The target is a PaaI family thioesterase from Campylobacterales.

Target sequence: MGLKEKTHINIIELFTKLLGEKIRDFTLPPPSFEMMQCEIIDFNEAEKSLITKLPVLEQWQNPYGTMQGGMINAAIDNAVGPLSMLVAAPNMTRTIETKLIKAITMDIGFIYVKAKLAEEKKRRLTFEVEVVDENGVVYASSRVVNFIL

Starting antibody Fv, numbered sequentially along each chain: VH: EVQLQESGPSLVKPSQTLSLTCSVTGDSSKIGQVSWIRKFPGNKLEYMGYIANKDYTNYHPSLKSRISITRDTSKNQYYLQLNSVTTEDTATYYCASFTGEVWGAGTTVTVSS VL: DIVLTQSPATLSVTPGDSVSLSCRASQSILNMLHWYQQKSHESPRLLIKYASESVSGIPSRFSGSGSGTDFTLSINSVETEDFGMYFCQQTLYEPKTFGGGTKLEIK

Folding the sequences together gives this model.
């Protein structure tokens, strides 16, 4: 699999081609993406899929020492957001439905968010997302629905 | 029309810090993100890093521990600082717009004892 | 790091010849490949962006093609001012990298 060894994709360059001169009107990397230290490590245009990598940070832990569910959703949306901008017309998140399967603890080091566009029907975009460790063990799965503006 | 010009010392001793300034003149509103690139003897180009909006920076991994790119928007200047230089840092240094459409003239820096 | 391999290392031609310069990437970089020219004692000059897009102020005799891993810069009817170094650069993956260059020289 080799998720740990993937090279970083330059998010600013990727969006410069898409946005042209309008890129000056955007804050890139997005502040939430930067705050979570996300890095894009894979983008497959044909499969409409994207993988982000981010560390498991202390400030995101609940009192039990596991990543708070709300922070897991933020990581998920920080993968869907960039993907949706690359593969669809301007759109907004409508729902995020997440199953928390295994606790995410700091000893994991890094998590990987694997997002793909599963369905586009008129103005509705449905993304399927998995949150995994470097070995592909699934910690969360999510179905995200965005609507084209 | 916009121009970029590098300035700084042409000679730096090993273990010292190399400091360069990139000055932007003309229509500076068209320059918001600046890159630093260097050319080694033998014509090898290396992309050192850039500074973007909100002072976001990105650096070549091999330089990350000793490089700093900053700016002063009130002066239309961008700065490169490279700590702990060795003779292997001898190169011509360029600043350029992020897209590579505008380049400074370059400044040659020799690192020698 | 993405390695860009340029060939040939040196290309000797007579003005008026048409030539092609090759750049091959170690993995797919989509079309995020750019071509630069650098003449003696000058700064690099962007010739072609995104593999095949023209750049304002660049003569039409320069054109680019390719995608994925194999890219070509073509110069139709080389002029005396075209002699110098040519570099490709990829910008998809960090760190951004340049090829080793092709020297275009007079025969």
């Amino acid at each position: 699999m080799g998720l740990k060894e993937k090279t970083h994709i330059n998010i600013i360059e990727l969006f410069t081609k898409l946005l042209g001169e309008k890129i000056r009107d955007f804050t890139l990397p997005p502040p939430s993406f930067e705050m979570m230290q996300c890095e894009i490590i894979d983008f497959n245009e044909a499969e409409k899929s994207l993988i982000t990598k981010l560390p498991v940070l202390e400030q995101w832990q609940n009192p039990y020492g596991t990543m708070q569910g709300g922070m897991i959703n933020a990581a998920i949306d920080n993968a869907v957001g960039p993907l949706s901008m690359l593969v669809a017309a301007p759109n907004m998140t409508r729902t995020i439905e997440t199953k928390l399967i295994k606790a995410i603890t700091m000893d994991i080091g890094f998590i990987y968010v694997k997002a793909k566009l599963a369905e586009e029907k008129k103005r509705r975009l449905t993304f399927e997302v998995e949150v995994v460790d470097e070995n592909g063990v699934v910690y969360a799965s999510s179905r995200v629905v965005n609507f084209i503006l | 029309e916009v121009q970029l010009q590098e300035s700084g010392p042409s000679l730096v001793k090993p273990s010292q810090t190399l400091s360069l300034t990139c000055s932007v003149t003309g229509d500076s509103s068209k320059i918001g993100q600046v890159s630093w690139i260097r050319k080694f003897p033998g014509n090898k180009l290396e992309y050192m890093g850039y500074i973007a909006n909100k002072d976001y920076t990105n650096y070549h991994p091999s330089l990350k521990s000793r490089i700093s790119i900053t700016r002063d928007t009130s002066k239309n200047q961008y700065y490169l600082q490279l700590n702990s230089v060795t003779t292997e840092d001898t190169a011509t240094y360029y600043c350029a717009s992020f897209t590579g459409e505008v380049w400074g003239a370059g400044t040659t820096v020799t690192v020698s004892s | 790091d993405i390695v860009l391999t340029q060939s040939p290392a040196t290309l000797s031609v007579t003005p008026g010849d048409s030539v092609s310069l090759s750049c091959r990437a170690s993995q797919s970089i989509l079309n995020m490949l750019h071509w630069y020219q650098q003449k003696s004692h000058e700064s690099p000059r962007l010739l072609i962006k995104y593999a095949s897009e023209s750049v304002s102020g660049i003569p039409s005799r320069f054109s680019g093609s390719g995608s994925g891993t194999d890219f070509t810069l073509s110069i139709n009817s080389v002029e005396t001012e075209d002699f110098g170094m040519y570099f490709c650069q990829q910008t998809l993956y960090e760190p951004k990298t340049f090829g080793g260059g092709t020297k275009l020289e007079i025969k």

All structures and effects on binding described here are a model's predictions, plausible but not measured.

## Step 1: VH Y50R and VL N31Y

With VH Y50R and VL N31Y, the design ranks worse than the start, which remains the template for further substitutions. VH Y50, in CDR-H2, lies against the target's I12, and VL N31, in CDR-L1, hydrogen-bonds to the target's K17. (Residues without a VH or VL label belong to the target.) Charged arginine seems a poor partner for isoleucine, but the variant cannot be placed reliably, so the cause is uncertain.

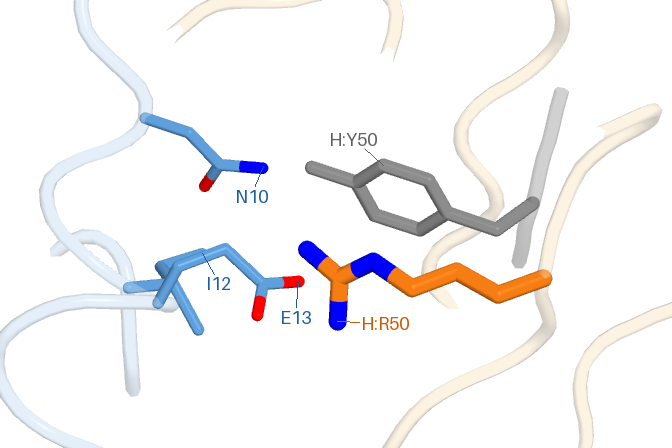
VH Y50R near N10, I12 and E13, with the old side chain in gray, the new one in orange and target residues in blue. Each close-up shows one of several predicted models, with close polar atoms joined by dashes; the text follows the consensus of the predictions, so the two can differ.

## Step 2: VH K54R and VL E94D

VH K54R and VL E94D together score above the template and are carried forward. In CDR-H2, arginine rests against T27, which lysine only grazed. In CDR-L3, the shorter aspartate keeps the backbone hydrogen bond to H8 and adds a hydrogen bond to N10. Either gain may offset the loss of the bond between VL T91 and E13.

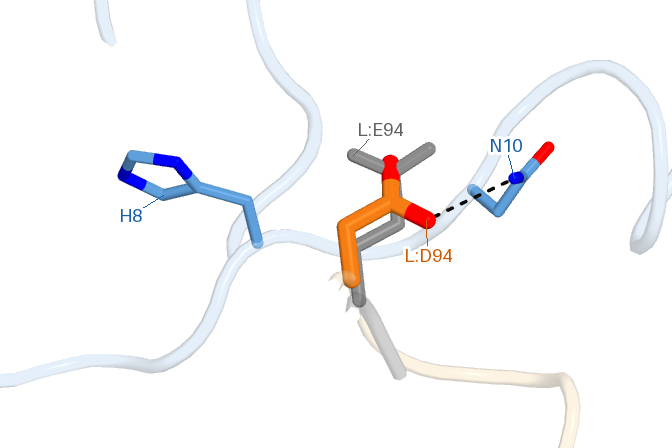
VL E94D beside H8 and N10.

## Step 3: VH N53Q and VL M32Y

The pair VH N53Q and VL M32Y is predicted to be helpful, giving a new template. Glutamine, one carbon longer than asparagine, reaches the backbone of F26 with a hydrogen bond. In CDR-L1, the broad tyrosine ring covers L14 as well as the helix residues methionine touched, E13 and K17.

Nearby, VH R54 gains contact with P31 and a salt bridge to E34, and VL Y50 hydrogen-bonds to E13, although VL K96 packs less closely there. Both substitutions may contribute.

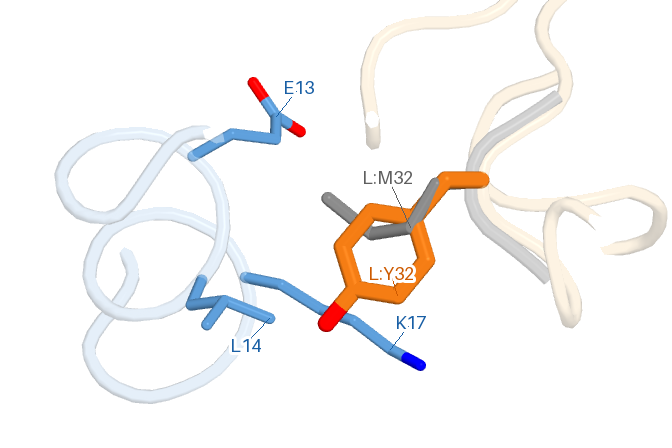
VL M32Y with E13, L14 and K17.

## Step 4: VL Y32Q and VL Y93I

Introducing VL Y32Q and VL Y93I makes the design rank far worse, and the template stays. Both remove an aromatic ring, one from the E13, L14 and K17 patch and the other from T7 and I9. Lost packing is a plausible cause, but there is no dependable model of this complex to check.

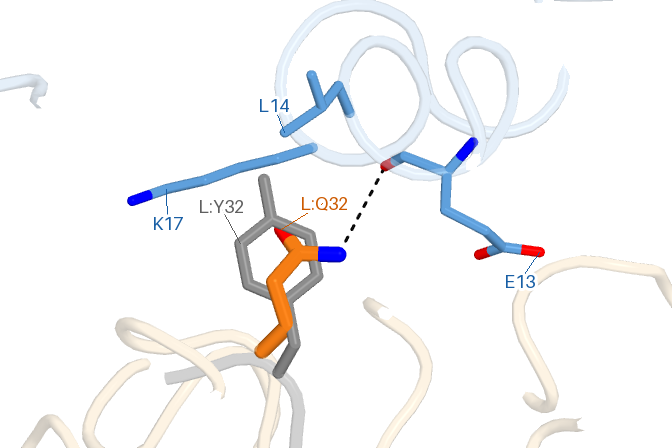
VL Y32Q with E13, L14 and K17.

## Step 5: VL Y93K and VL D94I

VL Y93K with VL D94I is predicted to be harmless but no better, so neither is kept. Lysine hydrogen-bonds to T7 and still lies along I9. Isoleucine gives up the hydrogen bond to N10 but packs against H8, I9 and N10, with the backbone bond to H8 intact. VH Y50 gains contact with N10, while VH R54 leaves P31 and E34.

This tolerance at VL 93 suggests that losing VL Y32 was the larger problem in step 4, though the replacements differ.

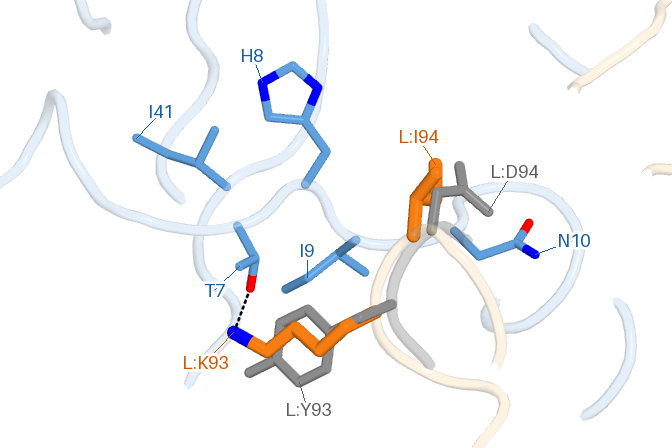
VL Y93K and VL D94I with T7, H8, I9, N10 and I41.

## Step 6: VH Q53H and VH F98G

VH Q53H and VH F98G score far below the template and are dropped. Histidine preserves the bond to the F26 backbone and adds packing there. Glycine, however, strips CDR-H3 of the ring that covered I12, E13 and T16, leaving no lasting contact. That gap is the likelier cause, although VH R54 also loses P31 and E34.

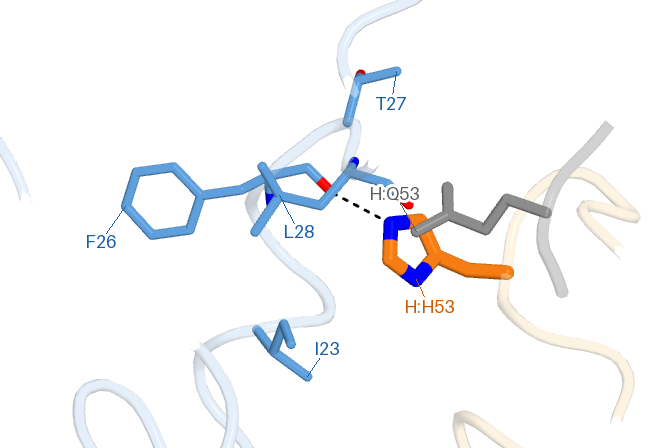
VH Q53H near I23, F26, T27 and L28.

## Step 7: VH G32D and VL L30E

Adding VH G32D and VL L30E is predicted to stabilize the complex, and both join the template. Neither original residue made steady contact with the target. The CDR-H1 aspartate now forms a salt bridge with R24, and VH K30 regains a backbone hydrogen bond to the same arginine. The CDR-L1 glutamate only brushes F43, so the new charge pair is the more likely source of the gain.

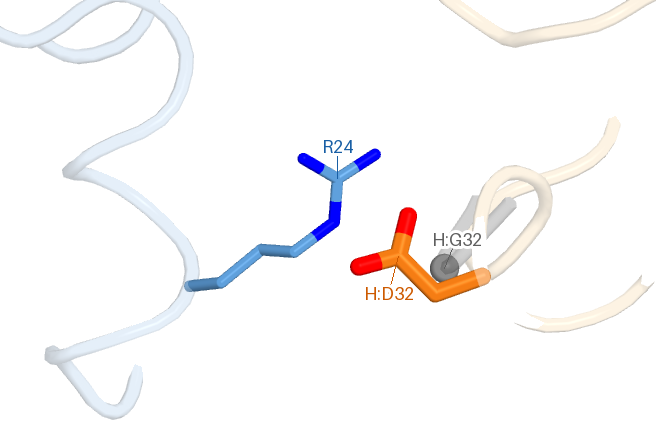
VH G32D with R24.

## Step 8: VH Q53A and VL Y50P

The design carrying VH Q53A and VL Y50P ranks far worse and is set aside. Alanine cannot hydrogen-bond to F26 through its side chain and only skims L28. Proline in CDR-L2 loses both the tyrosine's bond to E13 and its packing on K17, and may distort the loop. VH Y56 also comes off I12. Any of these losses could matter.

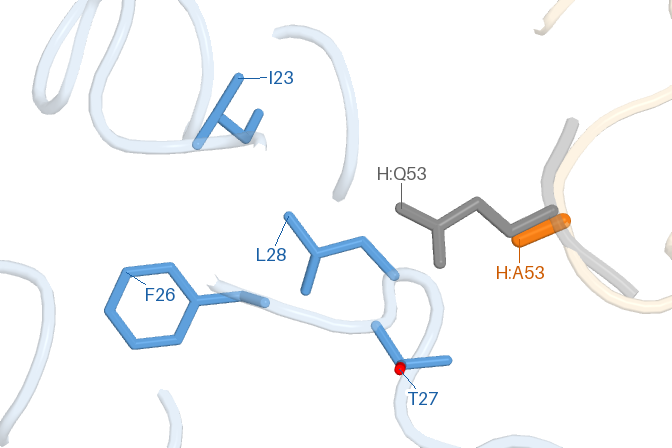
VH Q53A near I23, F26, T27 and L28.

## Step 9: VH Y50F and VL D94E

VH Y50F plus VL D94E ranks about level with the template, which is retained. Phenylalanine still covers I12 and also touches N10, suggesting that the ring matters more than the hydroxyl. Glutamate hydrogen-bonds to both H8 and N10, and VH F98 picks up T16, yet these extra contacts bring no clear benefit.

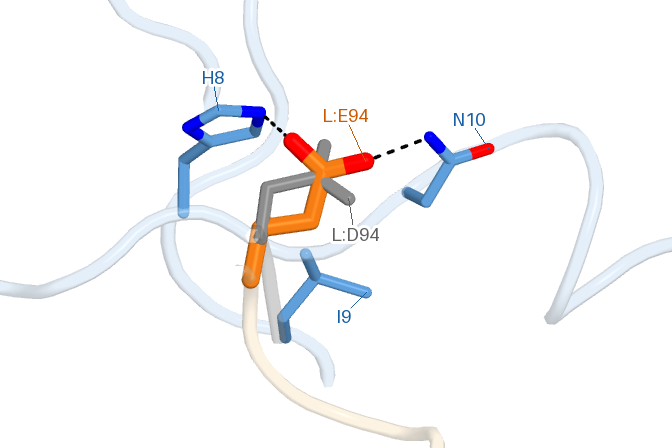
VL D94E with H8, I9 and N10.

## Step 10: VH Y50R and VL D94W

Combining VH Y50R with VL D94W is predicted to be very harmful, so the template stands. As in step 1, a design with arginine replacing the ring over I12 yields no trustworthy placement. Tryptophan may also be too bulky beside H8 and N10, but the two effects cannot be separated.

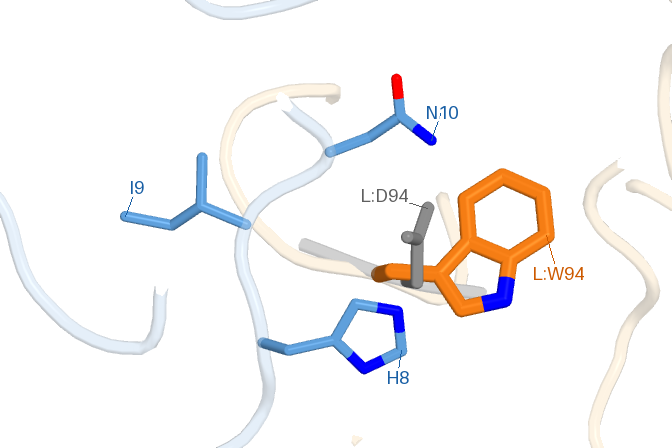
VL D94W with H8, I9 and N10.

## Step 11: VH Y56V and VL Y32W

VH Y56V and VL Y32W score far below the template and are not adopted. In CDR-H2, valine keeps P29 and E34 but no longer reaches I12. Tryptophan touches the same three helix residues as tyrosine, yet VL Y50 and VL T91 lose their hydrogen bonds to E13, and VL L92 loses its backbone bond to N10. The larger ring may displace its neighbors, and new VH bonds to N10 and P29 apparently do not compensate.

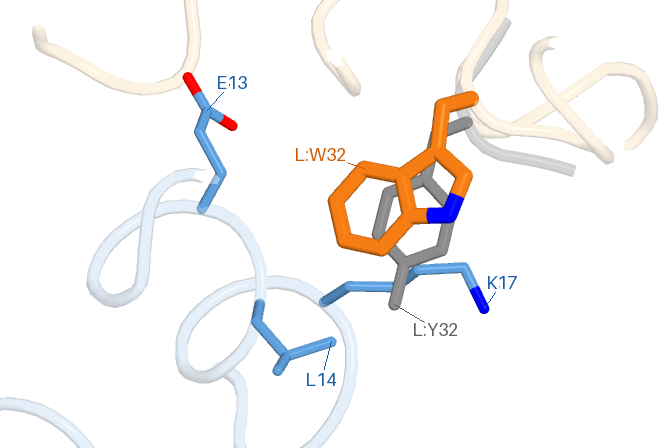
VL Y32W with E13, L14 and K17.

## Step 12: VH F98E and VL E30Q

With VH F98E and VL E30Q, the complex is predicted to be strongly destabilized, and both are discarded. Glutamine grazes F43 just as glutamate did. The CDR-H3 change looks more serious, putting a negative charge where a ring lay against hydrophobic I12 and acidic E13. The new glutamate hardly contacts the helix, VL K96 loses its salt bridge to E13, and VH Y56 leaves I12.

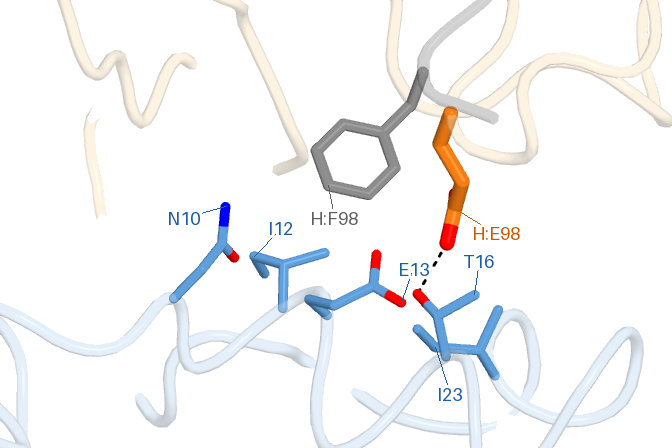
VH F98E near N10, I12, E13, T16 and I23.

## Step 13: VH Y56M and VL D94A

VH Y56M together with VL D94A ranks far worse, leaving the template unchanged. Methionine contacts only E34, giving up I12 and P29. Alanine retains the backbone bond to H8 but loses N10 altogether. VL E30 also ends up near E45, where like charges may repel.

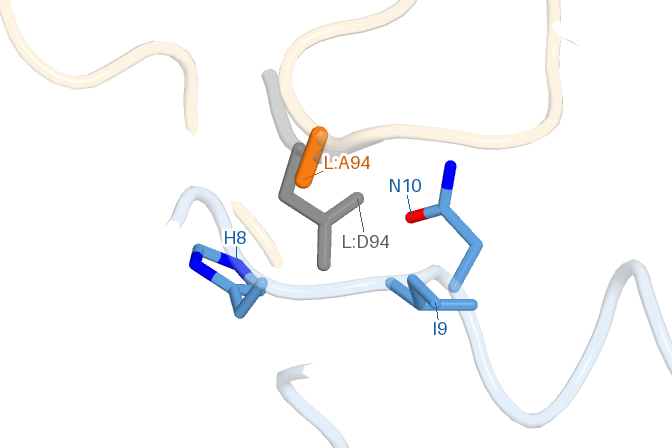
VL D94A with H8, I9 and N10.

## Step 14: VH Y50R and VH Y56W

The substitutions VH Y50R and VH Y56W score far below the template and go no further. They replace both CDR-H2 tyrosines that cover I12, and no convincing arrangement emerges. Every design with VH R50 has shared this problem, so little can be concluded about the tryptophan.

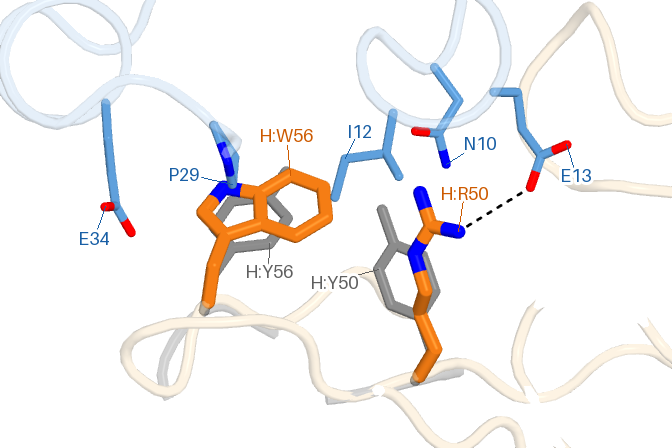
VH Y50R and VH Y56W with N10, I12, E13, P29 and E34.

## Step 15: VH Y56F and VL D94F

VH Y56F and VL D94F are predicted to be harmful as a pair and are not kept. At VH 56, phenylalanine holds P29 and E34 but loses I12, despite lacking only a hydroxyl. At VL 94, it packs on H8 but loses N10, and VL E30 again approaches E45. The milder drop than in step 13 may reflect the ring kept at VH 56.

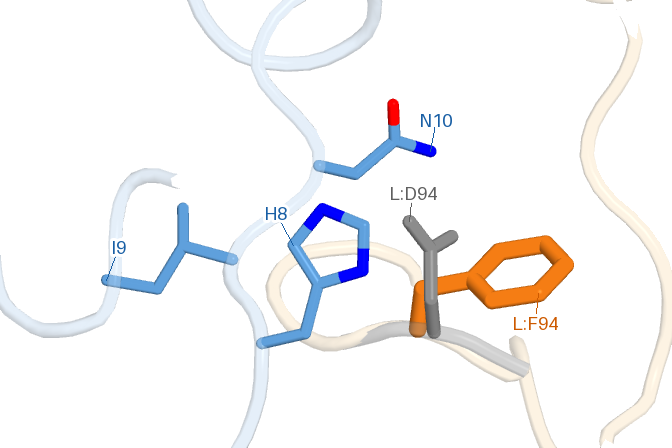
VL D94F with H8, I9 and N10.

## Step 16: VL N31F and VL D94E

After VL N31F and VL D94E, the design ranks worse, so the template holds. Glutamate reproduces the aspartate's contacts and was tolerated in step 9. That points toward VL 31, where phenylalanine can lie against K17 but cannot accept a hydrogen bond from it as asparagine does.

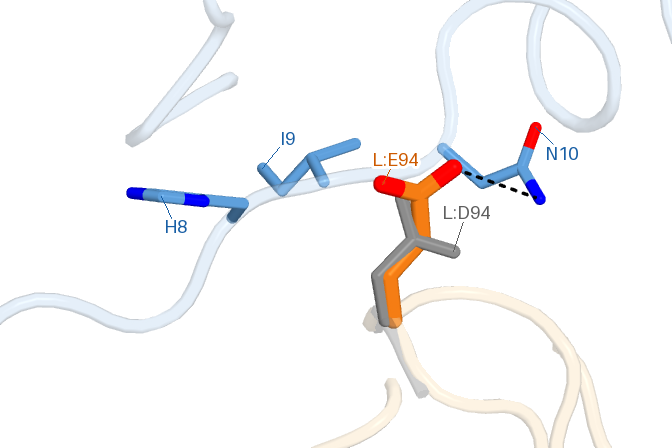
VL D94E with H8, I9 and N10.

## Step 17: VH Y56H and VL L92A

VH Y56H with VL L92A scores far below the template and is not taken up. Histidine keeps P29 and hydrogen-bonds to E34, but misses I12. With alanine at VL 92, the backbone bond to N10 disappears, hinting that leucine helps position CDR-L3. VL Y32 also slips off E13 and L14, and VL Y50 trades its bond to E13 for one to the K17 backbone.

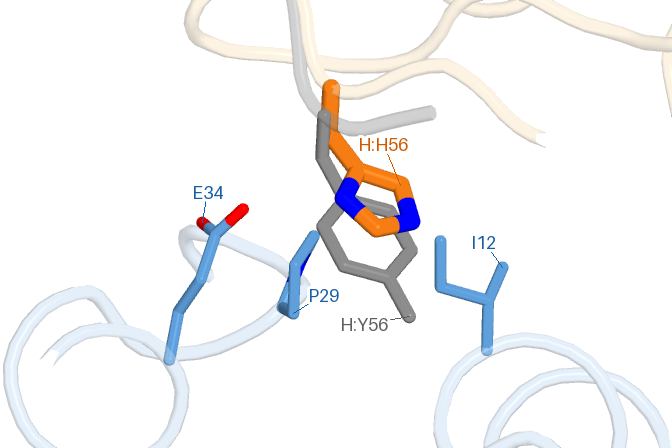
VH Y56H with I12, P29 and E34.

## What the target wants

The best design is the template from step 7. It carries VH G32D, N53Q and K54R and VL L30E, M32Y and E94D, ranks far better than the start, and has a confidently predicted interface.

Its sequence: VH: EVQLQESGPSLVKPSQTLSLTCSVTGDSSKIDQVSWIRKFPGNKLEYMGYIAQRDYTNYHPSLKSRISITRDTSKNQYYLQLNSVTTEDTATYYCASFTGEVWGAGTTVTVSS VL: DIVLTQSPATLSVTPGDSVSLSCRASQSIENYLHWYQQKSHESPRLLIKYASESVSGIPSRFSGSGSGTDFTLSINSVETEDFGMYFCQQTLYDPKTFGGGTKLEIK

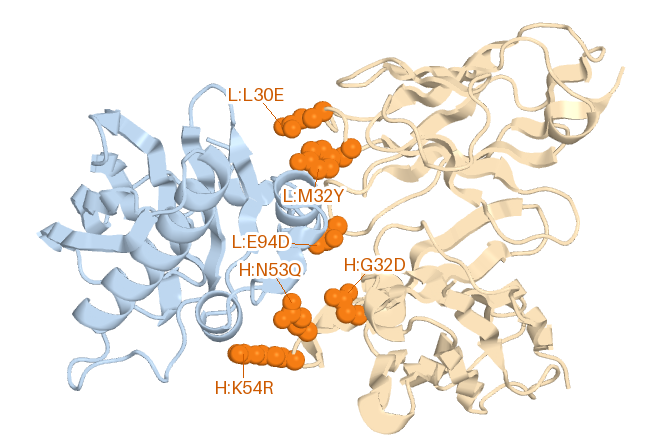
The whole final complex, with the target in pale blue, the binder in pale orange and side chains that differ from the start as orange spheres.

Because substitutions came in pairs, individual preferences are inferences. The predictions favor aromatic cover for I12 from VH Y50, VH Y56 and VH F98. Phenylalanine appears acceptable at VH 50, whereas every design replacing VH Y56 or VH F98 ranks worse.

On the same helix, they favor VL Y32 across E13, L14 and K17, with polar partners for the charges: VL Y50, VL T91 and VL K96 for E13, and VL N31 for K17. Further along, an acid at VH 32 suits R24, glutamine at VH 53 reaches the F26 backbone, and VH R54 rests on P31.

The loop from T7 to N10 is held through backbone bonds from VL L92 and VL 94. Side chains there seem more negotiable: tyrosine or lysine at VL 93, and aspartate, glutamate or isoleucine at VL 94, each of which keeps contact with N10.

The predictions argue against arginine at VH 50, glycine or an acid at VH 98, glutamine or tryptophan at VL 32, and substitutions that give up the polar contacts to E13 and K17.